The target is a bacterial BrnT family toxin.

Target sequence: MVKTLKIDRIIWDEWNVEHVARHGVVPHEVVEILHGEHVVKESYRERLKVVGETRSGRILAIAIHEDSENEYYVITARDADLGERGDYLREKEGQYEKE

Starting minibinder sequence: MKKLSKKEKEEEQAEFEYNKPGLLAFMQLQALEYVESPKAAKEAGELIERANKAKNFEENFKELRKFMRLIKEERRKLAASQ

Predicted complex (target, then binder):
């Protein structure tokens, strides 16, 4: 299901910036997806998985946690796997059809 | 760490050059959000300038790491002053 997250802040520190960098991901790519069109799924332990597309066409899977109301810490981000890409593309098309 | 081929090094460098403006904008926005004191603002500006002069991801990330530590400390100070 596509949901629009209300995000007041995306929390970055030296830890998660370096963590996403190990997957070749830079912070502005994550920010683009979190504020743009994405598919959100709830995960266990109150985490959210967000799958979306950067402006360059890269599809990422991002894990976040809401530390405070509408403030999210980025746990990790990486290229989406084939299943995640497929699910995202199907949900994106399904969203347009429901309108 | 694996040794990169000449082609892989060229691709990494092109990727860096493509992402560098976005990384610099990210740093500037983080500073605007969290840095209030003149002393911290000077330090943030120096780190951003060094990141701007970086020639590759490795050099850029050295400065970015230091910068994110500064931002984390400034964020903590703001929370404590509330």
């Amino acid at each position: 299901m596509v949901k629009t997250l209300k995000i007041d802040r995306i929390i970055w520190d030296e830890w998660n910036v370096e963590h996403v960098a190990r997957h070749g991901v830079v912070p502005h790519e994550v920010v683009e997806i979190l504020h743009g069109e994405h598919v959100v799924k709830e995960s266990y332990r109150e985490r959210l998985k967000v799958v979306g597309e950067t402006r360059s066409g890269r599809i990422l899977a991002i894990a976040i946690h809401e530390d405070s109301e509408n403030e999210y810490y980025v746990i990790t981000a990486r290229d989406a796997d084939l299943g995640e890409r497929g699910d995202y593309l199907r949900e994106k098309e399904g969203q347009y059809e429901k309108e | 760490m694996k040794k990169l081929s000449k082609k892989e090094k060229e691709e990494e460098q092109a990727e860096f050059e493509y992402n560098k403006p976005g990384l610099l904008a990210f740093m500037q926005l983080q500073a605007l959000e969290y840095v209030e004191s003149p002393k911290a603002a000077k330090e943030a500006g120096e780190l951003i300038e060094r990141a701007n002069k970086a020639k590759n991801f490795e050099e850029n990330f050295k400065e970015l790491r230091k910068f994110m530590r500064l931002i984390k400390e400034e964020r903590r100070k703001l929370a404590a002053s509330q």

Every structure and binding effect described here is computed, not measured.

Trial 1: What does N19Q, in helix 1 of the starting binder, do?

Prediction: The effect is positive. Binder Asn19 rests against target His28 and hydrogen bonds to it. Gln19 instead bonds to the backbone of target Ala21 and lies against Ala21 and Val26, probably helped by its longer reach. Binder Phe26 gains contact with target Val17, and binder Arg65 with target Glu14, while binder Leu23 leaves target Val26 and His28. This variant becomes the reference, the best design so far, on which new mutations are made.

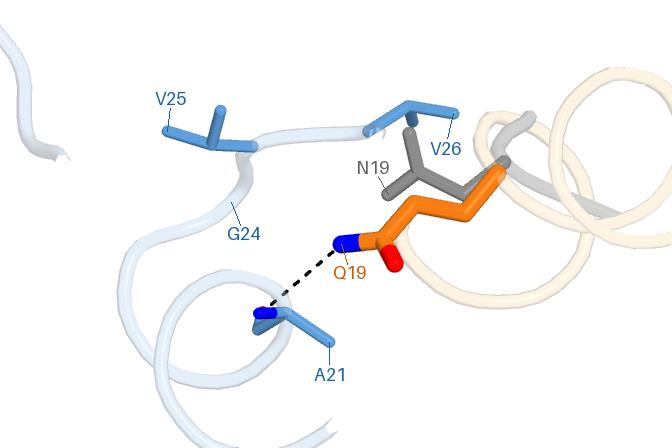
N19Q near target Ala21 and Val26, with the old binder overlaid on the new pose (old side chain gray, new one orange, target residues blue). Dashes in these pictures mark polar contacts in a single prediction; the discussion ignores those that don't recur across predictions.

Trial 2: What follows from G22S in helix 1?

Prediction: A strongly negative effect. Binder Gly22 only grazes target Val26 and His28. Ser22 sits against Val26, but the binder shifts and its Phe61 loses target Val17. The small added side chain does not readily explain so large a drop. The reference stays.

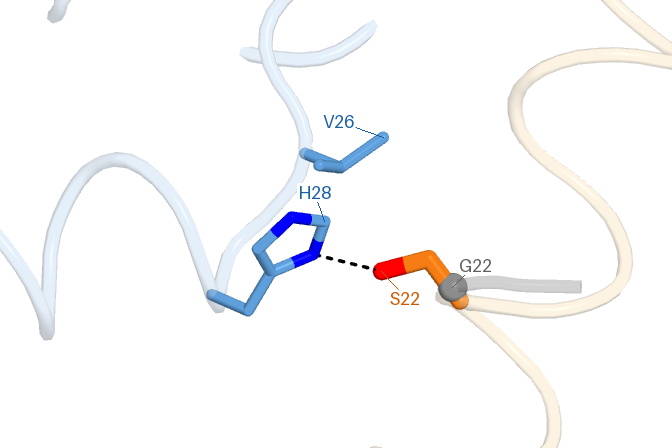
G22S beside target Val26 and His28.

Trial 3: Does reversing a charge in helix 2 with R50E matter?

Prediction: The effect is about neutral, and the mutation is not kept. Neither arginine nor glutamate at binder position 50 makes lasting contact with the target, which probably explains the tolerance.

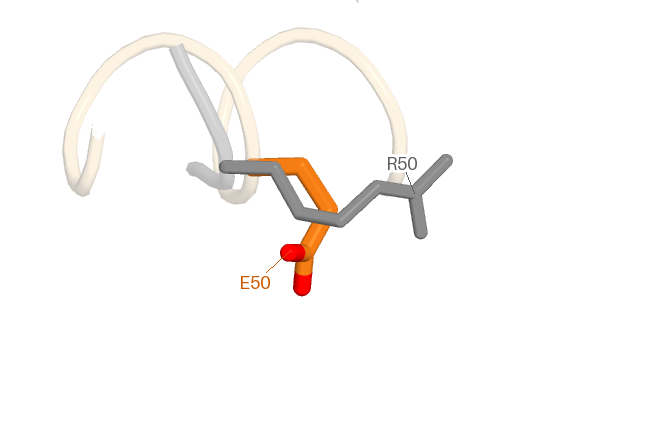
R50E, with no target residue near enough to draw.

Trial 4: How do G22S, E43I and F57M, one in each helix, fare together?

Prediction: Their effect is strongly negative, and they are dropped. In the reference, binder Gly22 skims target Val26 and His28, while binder Glu43 and Phe57 have no stable target partner. The variant cannot be placed reliably on the target, so contacts cannot show what is responsible.

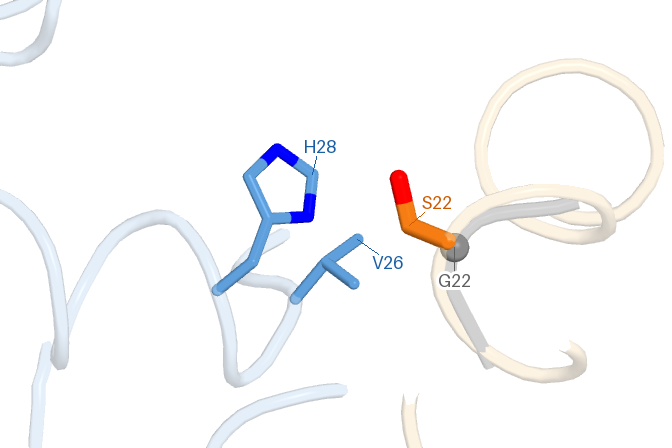
G22S near target Val26 and His28, with the variant overlaid on the reference pose.

Trial 5: What happens with R69I in helix 3?

Prediction: The effect is essentially neutral. Binder Arg69 only brushes target Glu14, and Ile69 rests against the same residue. The positive charge seems to contribute little here, despite the acidic neighbor. The reference keeps Arg69.

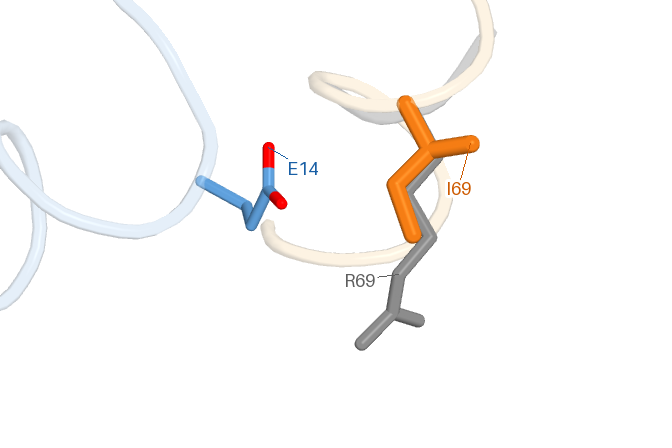
R69I beside target Glu14.

Trial 6: What does F61N do in helix 3?

Prediction: It has a large negative effect. Binder Phe61 covers Val17, Glu18 and Ala21 on a target helix, and with Asn61 no dependable binding arrangement emerges. A small polar amide is probably a poor substitute for a broad ring on this partly nonpolar surface. Phe61 stays.

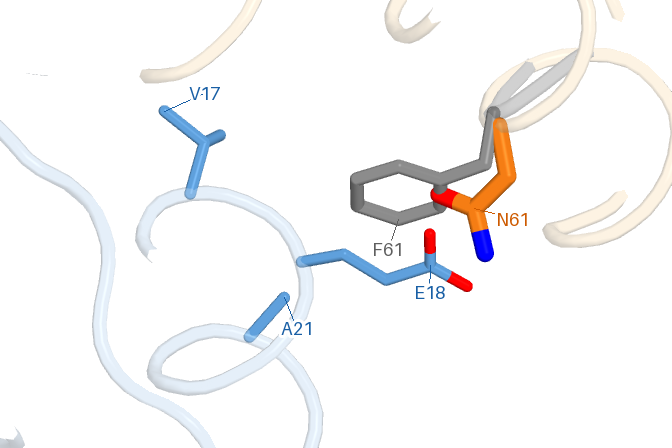
F61N overlaid on the reference pose, near target Val17, Glu18 and Ala21.

Trial 7: What comes of F26Y and Y34Q in helix 1, with M68E in helix 3?

Prediction: Together they have a strongly negative effect and are discarded. In the reference, binder Phe26 nestles against target Trp12, Val17 and Pro27, and binder Tyr34 lightly touches target Arg9 and Ile11. Binder Met68 lies along target Trp12, Asp13 and Glu14. The variant's placement is uncertain. Glutamate might be repelled by that acidic loop, and a hydroxyl at position 26 might be costly to bury, but no mutation is isolated.

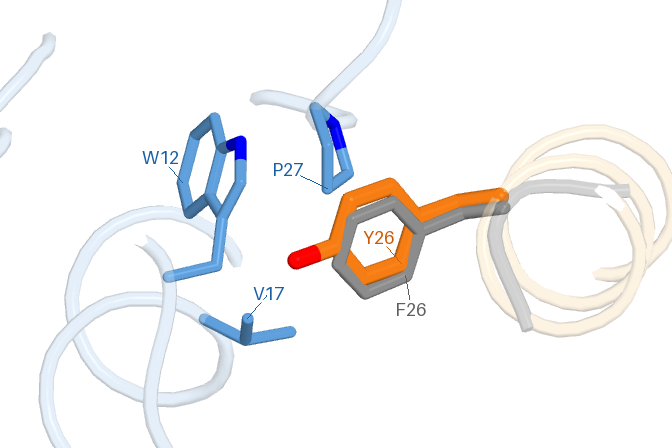
F26Y overlaid on the reference pose, near target Trp12, Val17 and Pro27.

Trial 8: How does the binder respond to K7E and Q19V in helix 1, plus S81R in helix 3?

Prediction: The net effect is close to neutral, so the reference stands. Binder Val19 cannot make glutamine's side-chain hydrogen bond to target Ala21, and it settles against target Gly24 and Val26. Binder Glu15 gains a bond to the backbone of target Gly24, and binder Leu23 meets target Ala21. Binder Phe61 and Arg75 lose target Val17 and Ile11, respectively, so gains and losses may cancel. Binder positions 7 and 81 have no lasting target contact before or after.

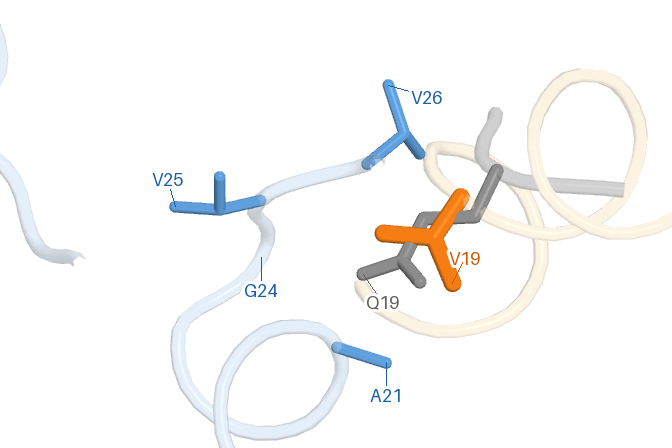
Q19V beside target Ala21, Gly24, Val25 and Val26.

Trial 9: How do G22S, N52S and F57M, one in each helix, fare together?

Prediction: The combined effect is positive, and all three mutations join N19Q in the new reference. Where glycine hardly reached, binder Ser22 now rests on target Val26 and hydrogen bonds to target His28. Binder position 52 remains out of steady contact, while binder Met57 just reaches target Arg22. That arginine also gains a salt bridge with binder Glu58 and contact with binder Phe61, which leaves target Val17. Binder Leu23 picks up target Pro27.

G22S is unfavorable alone and alongside E43I and F57M, so its value appears to depend on context. This set differs from trial 4 only at binder positions 43 and 52, and direct contacts do not explain the reversal.

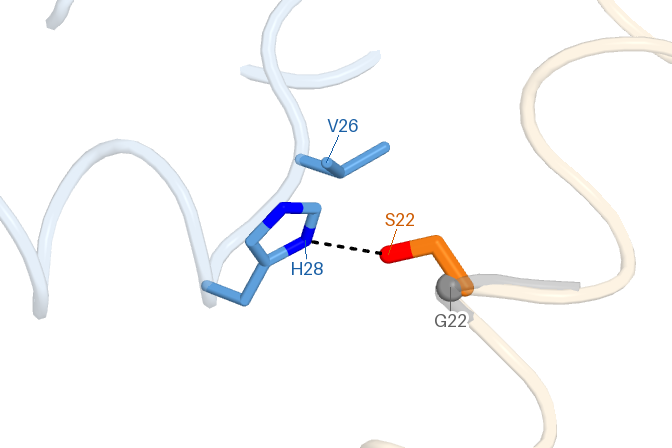
G22S with target Val26 and His28.

Trial 10: What does E58W in helix 3 change?

Prediction: The effect is negative. Binder Glu58 forms a salt bridge with target Arg22, though it also lies near the like-charged target Glu18. Trp58 finds no stable partner, binder Phe61 loses target Arg22, and binder Gln19 no longer lies against target Ala21. The salt bridge seems worth more than relief from the nearby repulsion. Glu58 is retained.

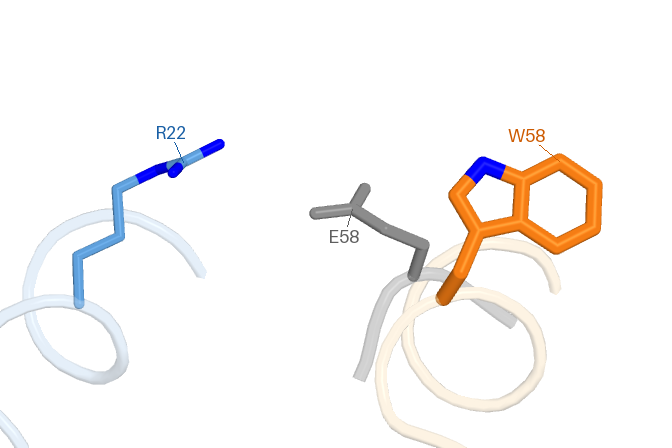
E58W near target Arg22.

Trial 11: What if helix 1 takes E15W, S22N and Q30R?

Prediction: A large negative effect results, and none is kept. Binder Glu15 only skims target Gly24, whereas Trp15 lies against it and bonds to its backbone. However, binder Asn22 gives up serine's contacts with target Val26 and His28, and binder Arg30 lacks glutamine's faint contact with target Trp12. Binder Gln19 also loses its hold on target Ala21, and binder Leu23 leaves target Pro27. These losses along the helix plausibly outweigh the local gain.

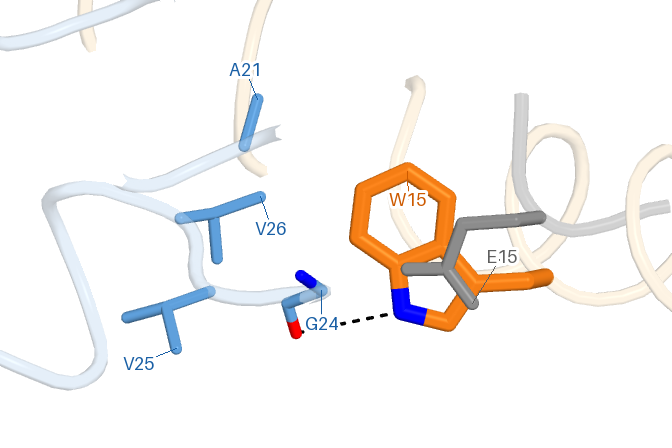
E15W near target Ala21, Gly24, Val25 and Val26.

Trial 12: What is the result of F26I in helix 1, with M68K and K72Y in helix 3?

Prediction: The effect is strongly negative, leaving the reference unchanged. There, binder Phe26 and Met68 both contact target Trp12 and Val17, while binder Lys72 lies against target Asp13 and forms a salt bridge with target Glu14. The variant has no trustworthy pose. Removing the ring, placing a charge by nonpolar residues and giving up the salt bridge could each contribute.

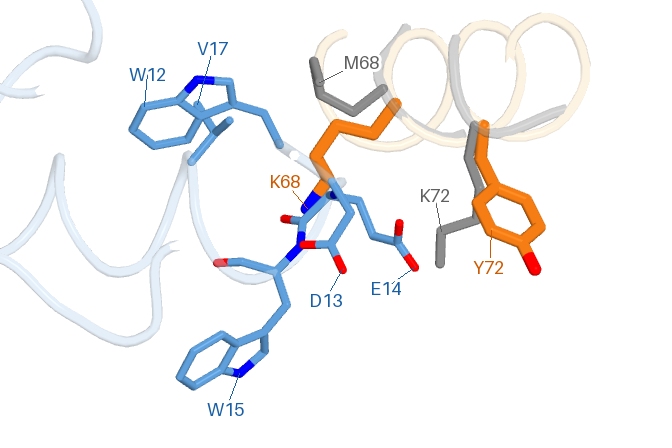
M68K and K72Y overlaid on the reference pose, near target Trp12, Asp13, Glu14, Trp15 and Val17.

Trial 13: How does helix 3 respond to F61Y, R69L and K72Y?

Prediction: This set has a strongly negative effect and is dropped. In the reference, binder Phe61 touches target Glu18, Ala21 and Arg22, and binder Arg69 and Lys72 both meet target Glu14. The variant's contacts cannot be assigned with confidence. Since isoleucine is tolerated at binder position 69 in trial 5, the added hydroxyl at 61 and the lost charge at 72 are the likelier causes, though neither is tested alone.

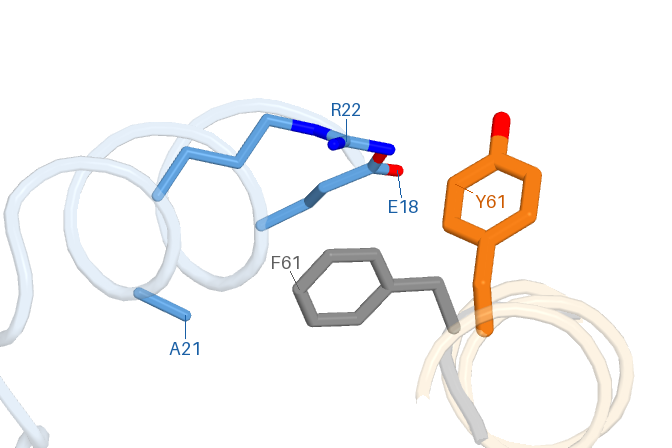
F61Y overlaid on the reference pose, near target Glu18, Ala21 and Arg22.

Trial 14: What does F61S in helix 3 do on its own?

Prediction: Its effect is large and negative. The ring of binder Phe61 spans target Glu18, Ala21 and Arg22, and with serine the binder finds no convincing position. As with asparagine, a small polar side chain probably leaves too much of the target helix uncovered. The reference holds.

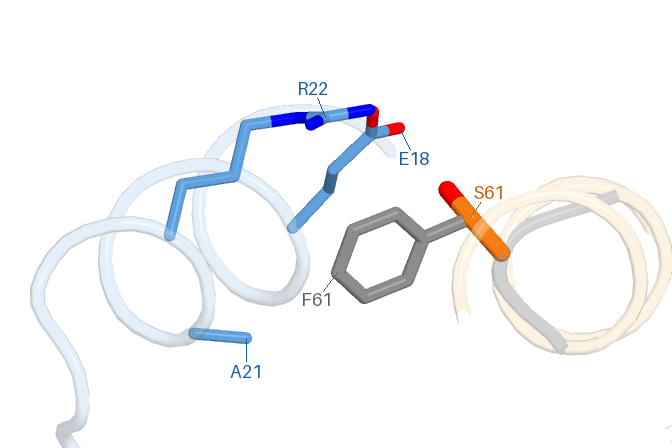
F61S overlaid on the reference pose, near target Glu18, Ala21 and Arg22.

Trial 15: What happens when Q19N restores the starting residue in helix 1?

Prediction: The reversion has a negative effect, so Gln19 stays. Binder Asn19 still touches target Val26 but neither contacts nor bonds to target Ala21. Binder Ser22 and Leu23 lose target Val26 and Pro27, respectively, and the salt bridge from binder Glu58 to target Arg22 breaks. Together with trial 1, this suggests that the amide needs glutamine's extra methylene to reach the target backbone.

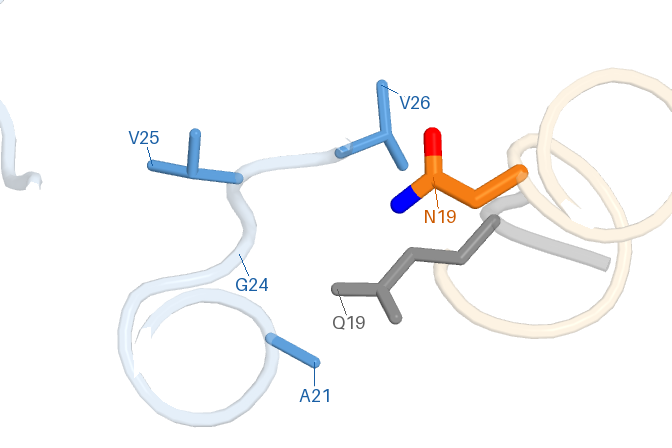
Q19N beside target Ala21, Gly24, Val25 and Val26.

Trial 16: What about Q19R in helix 1, with R65N and R69Y in helix 3?

Prediction: The effect is strongly negative, and the set is not adopted. In the reference, binder Gln19 bonds to target Ala21, binder Arg65 forms a salt bridge with target Glu18, and binder Arg65 and Arg69 both touch target Glu14. No reliable complex is modelled for the variant. A bulky charge at position 19 or the loss of that salt bridge may be responsible, but the trial cannot separate the mutations.

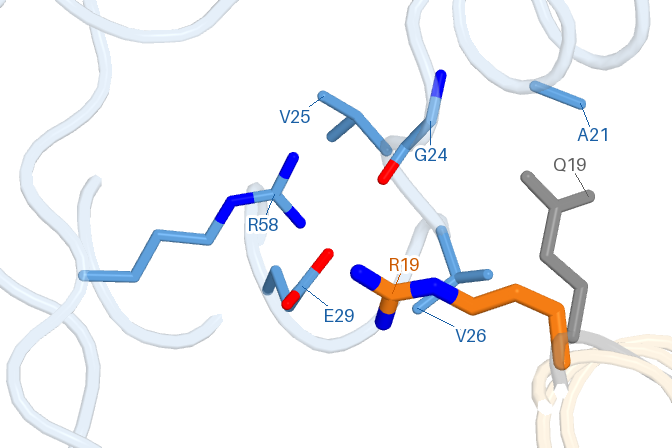
Q19R overlaid on the reference pose, near target Ala21, Val26, Glu29 and Arg58.

The best design overall comes from trial 9 and carries N19Q, G22S, N52S and F57M. Relative to the start, their predicted effect is strongly positive, and the interface is modelled with confidence.

Final sequence: MKKLSKKEKEEEQAEFEYQKPSLLAFMQLQALEYVESPKAAKEAGELIERASKAKNMEENFKELRKFMRLIKEERRKLAASQ

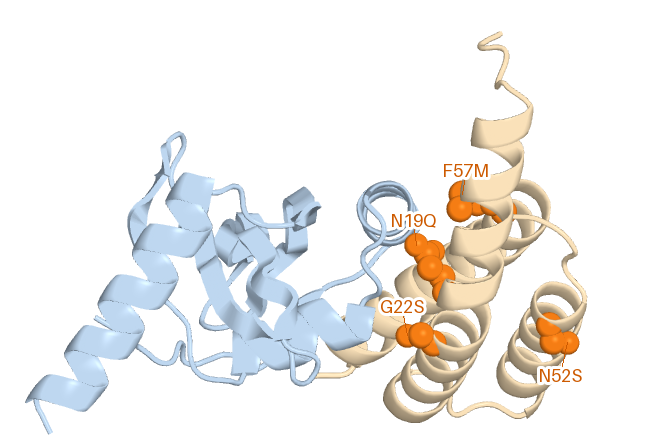
The final complex, with the target pale blue, the binder pale orange and the side chains changed from the start shown as orange spheres.

The predictions favor a binder that presents a nonpolar center from helices 1 and 3. Binder Phe26, Leu64 and Met68 cover the area around target Trp12 and Val17, binder Leu23 meets target Val26 and Pro27, and binder Phe61 lies over target Glu18, Ala21 and Arg22. The case for a large nonpolar side chain is clearest at position 61, since positions 26 and 68 change only in combinations and 23 and 64 are untested.

Around that center, they favor polar side chains of matching reach and charge. Binder Gln19 bonds to the backbone of target Ala21, although valine is tolerated in one combination. Binder Ser22 bonds to target His28, but is favored only in the company of N52S and F57M. Binder Glu33, Glu58, Arg65 and Lys72 pair with target Arg9, Arg22, Glu18 and Glu14, respectively, and binder Arg75 bonds to the backbone of target Trp12. Of these charged binder residues, only Glu58 is tested alone.

Binder positions 50 and 69 appear more forgiving. The predictions argue against small polar residues at 61, shortening Gln19 to asparagine, trading Glu58 for tryptophan, and combinations that put a charge at 68 or remove the basic side chains at 65 or 72.